# A nanobody against the bS18 alanine N-acetyltransferase

The target was the ribosomal protein bS18 alanine N-acetyltransferase from Sutterellaceae: MTLRFCSATETDLEAISQLDASAFEFPWSFADFEGSLKAGHQFLLLKDDDRLLGFAVYMQIFEQSELLTIAVTPSEQGMGYGKLILNEVLARLAASQAESLFLEVRVSNTRARALYHSVGFQEISSRKGYYPTRDGREDAIVMQKLLGN

The starting nanobody, and first lead, was: EVQLVESGGGLVQAGGSLRLFCAASGFTFSDAWMAWLRQAPGKRREWVADINSGGNTYYADSVKDRFTISRDNAKNTVSLQMNSLKPEDTAIYFCARTKQYDDGDRYVFRVRYISWGQGTQVTVSS

The site centred on a target strand, Leu67 to Ala71, with an aromatic loop (Phe24, Phe26, Trp28) and a second loop (Tyr130 to Arg137). The nanobody's CDR3 made most of the contacts. Numbering is sequential along each chain, and below, residues are the nanobody's unless assigned to the target. All structures and binding outcomes here were computed, not measured.

## CDR3 along the strand and aromatic loop

When p.Phe109Ser and p.Val111Ser were introduced together, predicted binding declined. Phe109 had nestled among target Leu67, Leu68, Ile70 and Leu103, while Val111 paired its backbone with target Leu68. The candidate had no reliable pose, but small polar serines probably covered this greasy surface poorly.

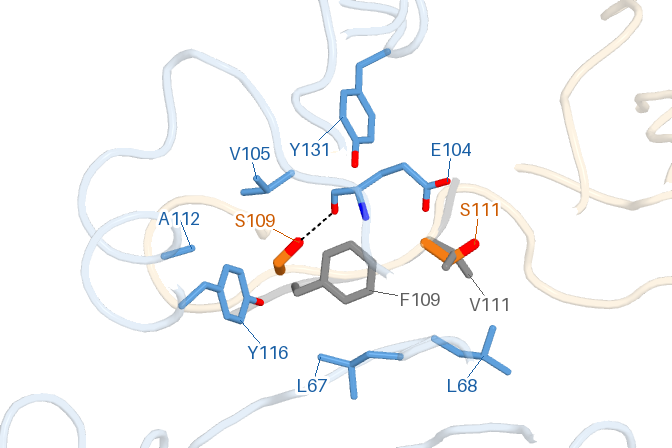
The p.Phe109Ser and p.Val111Ser sites, with old side chains gray, new ones orange, and target residues, including Leu67, Leu68 and Tyr116, blue. In every panel, a dashed line is a polar contact in that particular model; the text goes by what most predictions agree on, which may be fewer bonds.

For p.Arg97Phe with p.Tyr107Ala, the computed result was weaker binding. Arg97 had formed a salt bridge with target Asp32, and Tyr107 had rested on target Gln77 and Gly78. Removing either the charge or the tyrosine ring could have hurt; the new geometry was uncertain.

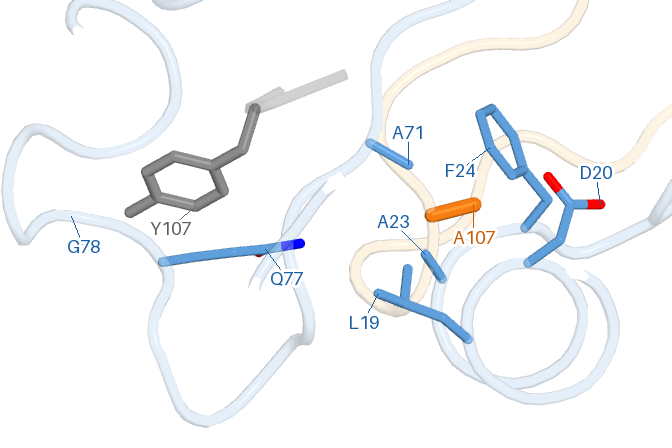
The p.Tyr107Ala mutation, overlaid on the earlier pose, with target Gln77 and Gly78.

The affinity of the p.Tyr101Arg, p.Asp102Arg candidate was predicted to sink far below the current lead's. Tyr101 had lain against target Phe26, Thr133 and Arg134, and Asp102 near target Glu25 and Arg106. No dependable pose emerged, but repulsion from those target arginines may have outweighed any attraction to the glutamate.

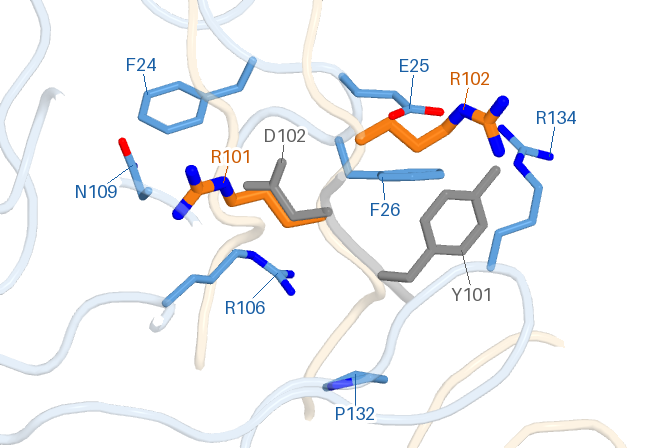
The p.Tyr101Arg and p.Asp102Arg mutations, overlaid on the earlier pose, with target Glu25, Arg106 and Arg134.

With p.Arg106Val and p.Tyr107Trp in the current lead, modelled binding fell. Arg106 had leaned on target Arg111, and Tyr107 on target Gln77. A branched valine beside a bulky indole may have strained the loop, though the complex was too uncertain to tell.

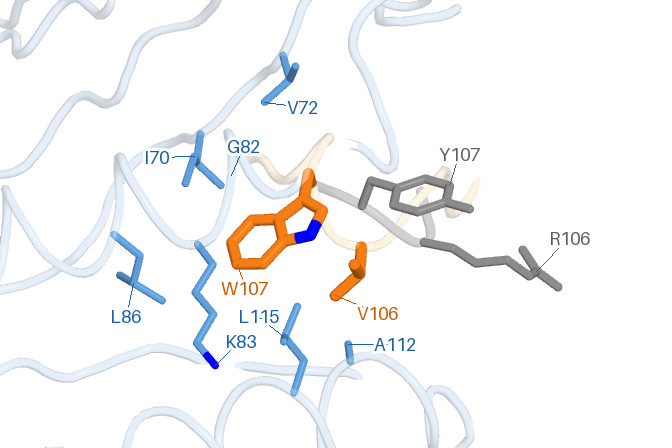
The p.Arg106Val and p.Tyr107Trp sites with target Ile70, Val72 and Leu115.

## Around the target's Tyr130 loop

Pairing p.Tyr58Arg with p.Tyr101Asn gave much weaker computed binding. Tyr58, in CDR2, had packed against target Arg137, so an arginine there plausibly brought like charges together. Without a trustworthy pose, the effect of asparagine near target Phe26 remained unclear.

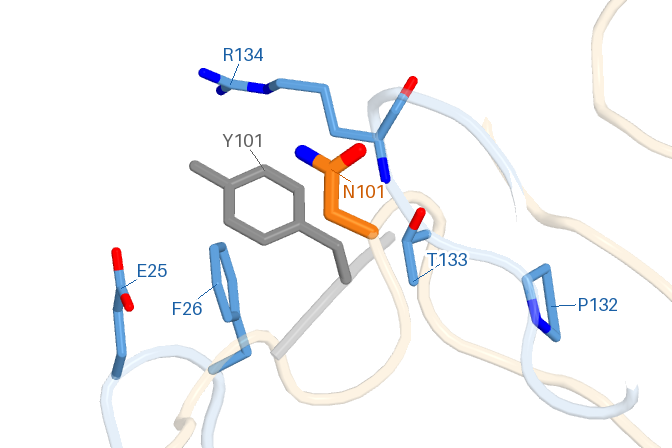
The p.Tyr101Asn site with target Phe26, Thr133 and Arg134.

The expected affinity of the p.Phe109Ala, p.Arg112Thr candidate dropped below the current lead's. Arg112 had hydrogen-bonded to the backbone of target Tyr130 and stretched along target Tyr131 and Pro132. The candidate could not be placed reliably, but threonine probably lacked that reach, just as alanine lacked the bulk to fill the Phe109 pocket.

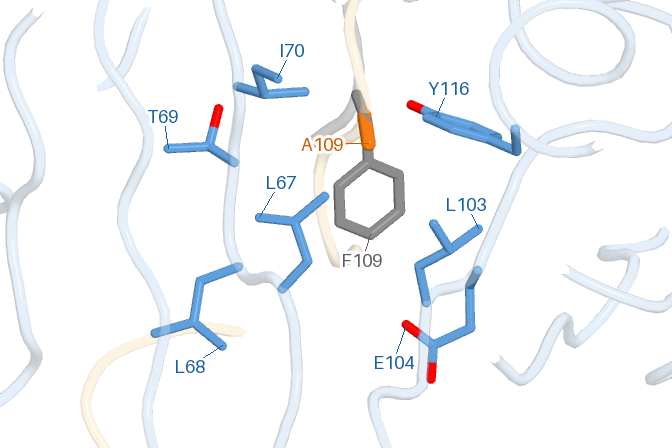
The p.Phe109Ala site with target Leu67, Ile70 and Leu103.

When p.Tyr58Leu and p.Asp105Glu went in, predicted binding held about steady. Leu58 only grazed target Arg137, and residue 105 remained peripheral, near target Asn109. Glu1 gained a salt bridge to target Lys38 while Ile114 lost its packing on target Asp32, perhaps an even trade. Neither mutation was kept.

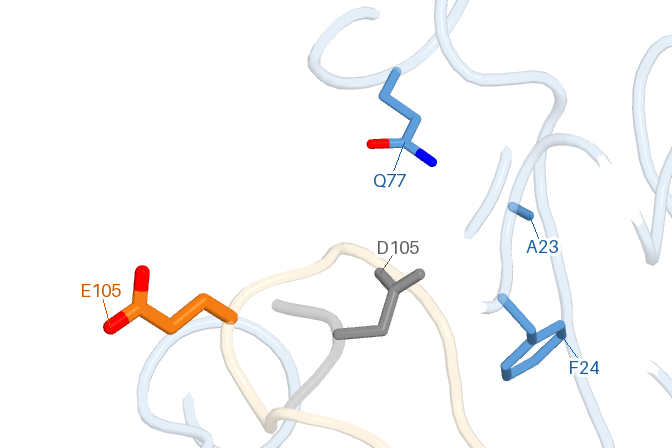
The p.Asp105Glu site with target Ala23, Phe24 and Gln77.

For p.Arg97Ser with p.Tyr113Leu, computed binding was far weaker. Tyr113 had contacted target Tyr130, and Arg97 had paired with target Asp32. The pose was unresolved, but another decline on replacing Arg97 suggested that its salt bridge mattered.

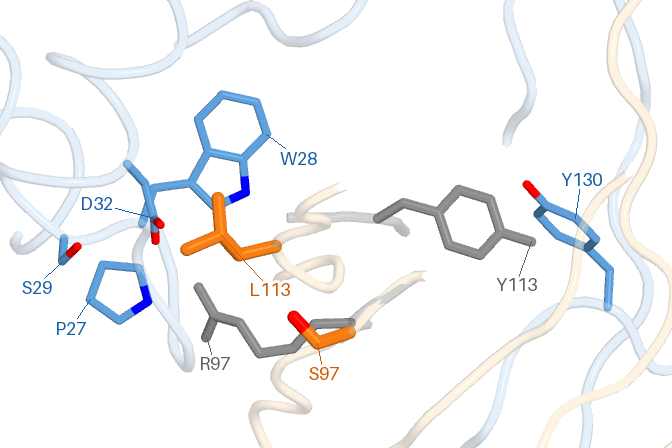
The p.Arg97Ser and p.Tyr113Leu mutations, overlaid on the earlier pose, with target Trp28, Asp32 and Tyr130.

The p.Gln100Val, p.Arg112Val candidate's predicted affinity fell far below the current lead's. Gln100 had sat on target Phe26, and Arg112 along the target's Tyr130 loop. A valine side chain cannot donate arginine's hydrogen bond, a plausible cost, although no convincing complex was available to check.

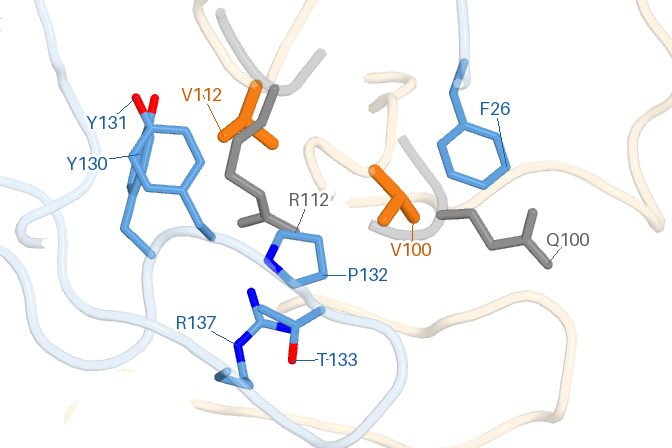
The p.Gln100Val and p.Arg112Val sites with target Phe26, Tyr130 and Pro132.

## The CDR3 core and its CDR2 flank

Once p.Tyr58Trp and p.Arg110Leu were introduced, modelled binding declined sharply. Arg110 had bridged to target Asp20, hydrogen-bonded to target Thr69 and lain across target Phe24 and Trp28. Leucine could offer only the packing, and tryptophan may have crowded target Arg137; the arrangement itself stayed uncertain.

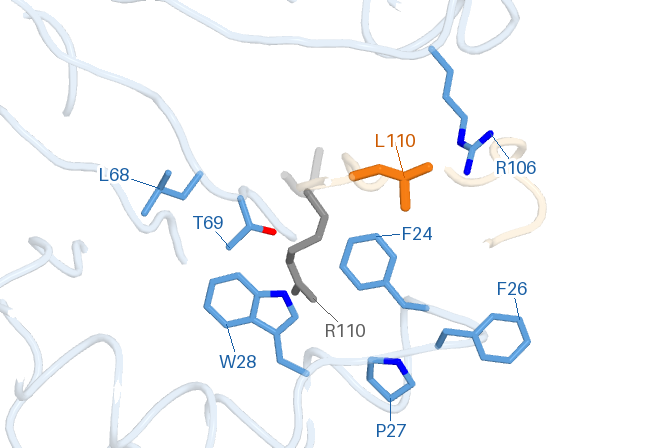
The p.Arg110Leu site with target Phe24, Trp28 and Thr69.

The calculation for p.Lys99Ile with p.Val111His gave tighter binding. His111 kept valine's packing and backbone hydrogen bond with target Leu68, while Ile99, like the lysine, only brushed the target. Elsewhere, framework Arg44 gained a salt bridge to target Glu66, and Arg112 slipped off target Pro132. The local contacts did not explain the gain, but both mutations were carried forward.

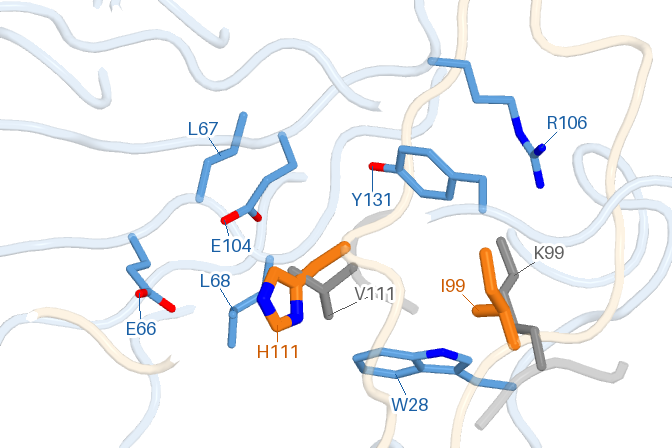
The p.Lys99Ile and p.Val111His sites with target Glu66, Leu68 and Tyr131.

The predicted affinity of the p.Val108Phe, p.Tyr113Ile candidate rose above this new lead's. Val108 had touched target Phe24 and Ala71; the phenyl ring spread across target Ile70, Ala71, Val72, Gln77 and Gly82. Residue 113 made only glancing contact before and after, so fuller packing at 108 was the likelier cause, though it was not isolated. This became the current lead.

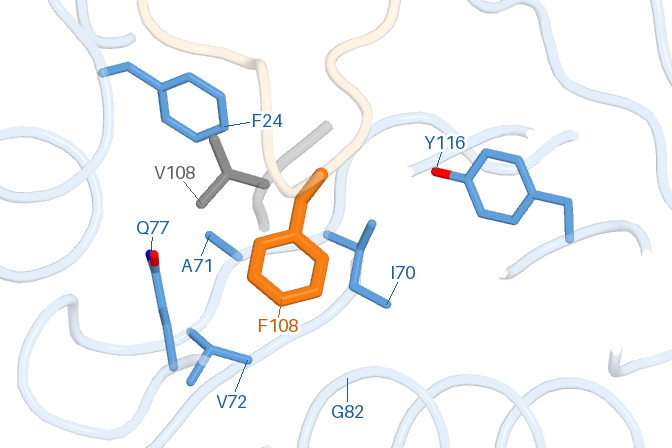
The p.Val108Phe site with target Ile70, Ala71, Val72 and Gln77.

When p.Tyr58Asp and p.Arg106Asn were added, predicted binding dropped steeply. Asp58 made a salt bridge with target Arg137 but lost tyrosine's contact with target Gly129, and Arg44 lost its bridge to target Glu66. Asn106 retained a backbone hydrogen bond to target Asn109. The new ion pair apparently could not repay the losses.

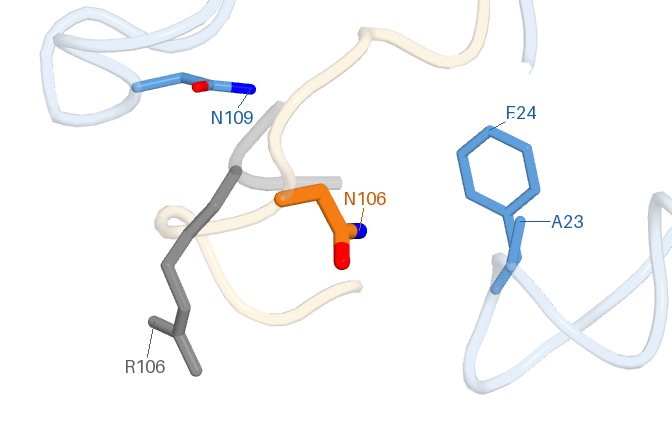
The p.Arg106Asn site with target Ala23, Phe24 and Asn109.

Combining p.Arg110Trp with p.His111Thr yielded much weaker computed binding. Tryptophan could not reproduce the salt bridge from Arg110 to target Asp20, and threonine may have covered target Leu68 less well than histidine. No pose was credible, but as with leucine at 110, the missing charge was a reasonable suspect.

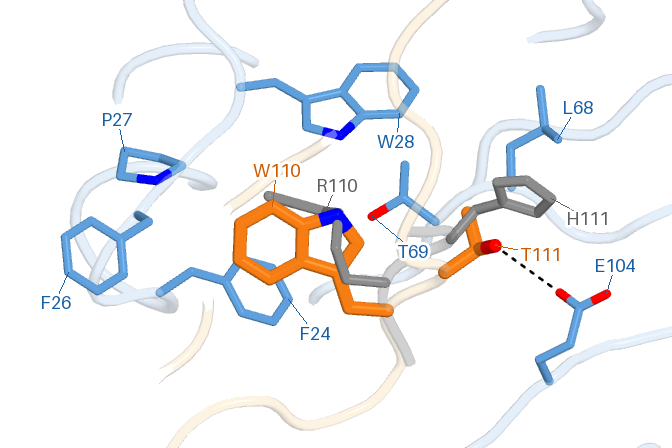
The p.Arg110Trp and p.His111Thr sites with target Phe24, Trp28 and Leu68.

The p.Tyr58Glu, p.Phe109Ser candidate's modelled affinity sank below the current lead's. Glu58 still met target Arg137 but not target Gly129. Ser109 hydrogen-bonded to target Tyr116 and the backbone of target Glu104, yet abandoned the pocket's leucines and the backbone pairing with target Ile70. Polar bonds seemed a poor substitute for a buried ring.

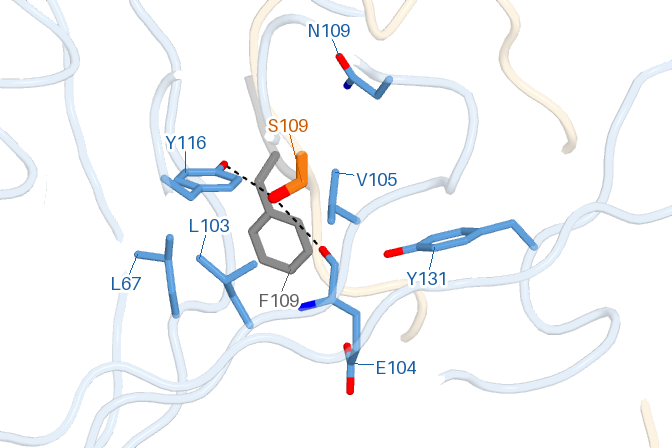
The p.Phe109Ser site with target Leu67, Glu104 and Tyr116.

## The aromatic loop and the neighbouring pocket

With p.Asp103Ile and p.Phe108Leu introduced, predicted binding stayed roughly level. Ile103 gave up a salt bridge to target Arg134 and a backbone hydrogen bond to target Glu25, but also escaped that glutamate's like charge. Leu108 settled on target Ala23, Phe24 and Ala71. These exchanges may have cancelled, and the current lead was unchanged.

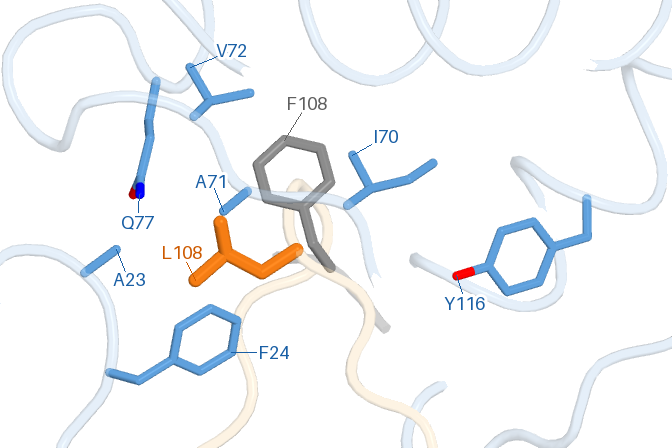
The p.Phe108Leu site with target Ala23, Phe24 and Ala71.

For p.Gln100Pro with p.Tyr101Gly, the computed result was tighter binding. Pro100 kept the contact with target Phe26. Gly101 surrendered tyrosine's packing on target Thr133 and Arg134, and Asp102 now met that threonine. Proline restricts the backbone while glycine permits unusual angles, so together they may have favored a better-fitting turn. Both joined the current lead.

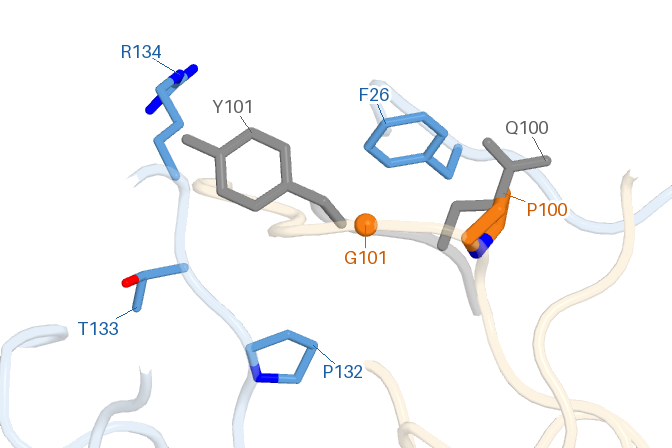
The p.Gln100Pro and p.Tyr101Gly sites with target Phe26, Thr133 and Arg134.

The affinity of the p.Phe109Ser, p.Arg112Leu candidate was expected to lie far below the current lead's. Ser109 again traded the pocket's leucines for polar bonds. Leu112 stayed against target Tyr130 and Tyr131 but lost the hydrogen bond to that loop and the contact with target Pro132. Both anchors had probably been loosened at once.

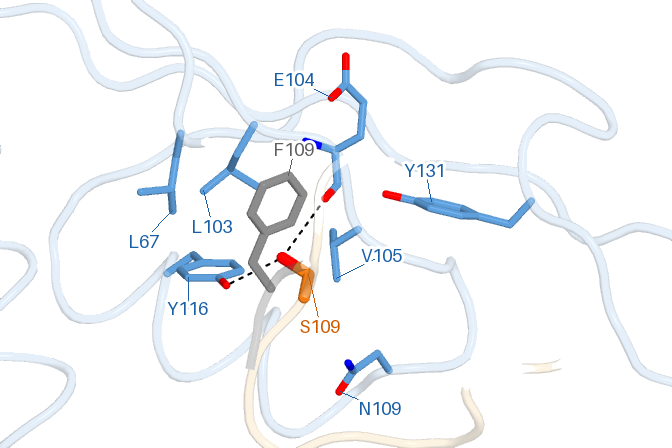
The p.Phe109Ser site with target Leu103, Val105 and Tyr116.

## The whole interface

The best design carried p.Lys99Ile, p.Gln100Pro, p.Tyr101Gly, p.Val108Phe, p.Val111His and p.Tyr113Ile. Its predicted binding was far better than the starting nanobody's, and its interface was modelled with moderate confidence.

Its sequence was: EVQLVESGGGLVQAGGSLRLFCAASGFTFSDAWMAWLRQAPGKRREWVADINSGGNTYYADSVKDRFTISRDNAKNTVSLQMNSLKPEDTAIYFCARTIPGDDGDRYFFRHRIISWGQGTQVTVSS

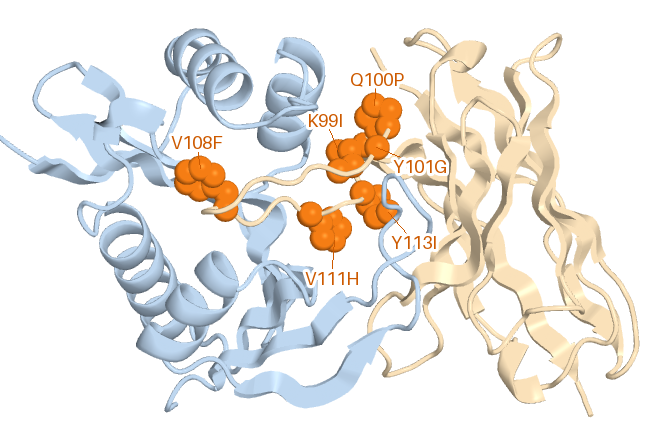
The final complex, with the target pale blue, the nanobody pale orange and side chains that differ from the start as orange spheres.

Because mutations came in pairs, preferences at single positions remained inferences. The predictions favored a CDR3 whose backbone paired with the target strand, with phenylalanine at 109 filling the leucine-lined pocket and a sizeable hydrophobe, phenylalanine or leucine, at 108. Around that core they favored arginines at 97, 110 and 112, reaching target Asp32, Asp20 and the Tyr130 backbone respectively. Histidine suited 111, isoleucines suited 99 and 113, and proline followed by glycine suited 100 and 101. Position 58 accepted tyrosine or leucine.

The predictions went against candidates that shrank Phe109, removed those arginines, or put a small polar residue at 111. They also disfavored those that replaced Arg106 or Tyr107, placed a charge or tryptophan at 58, or added arginines at 101 and 102, beside the target's own. New hydrogen bonds or salt bridges did not rescue predicted binding where packing at 58 or 109 had been lost.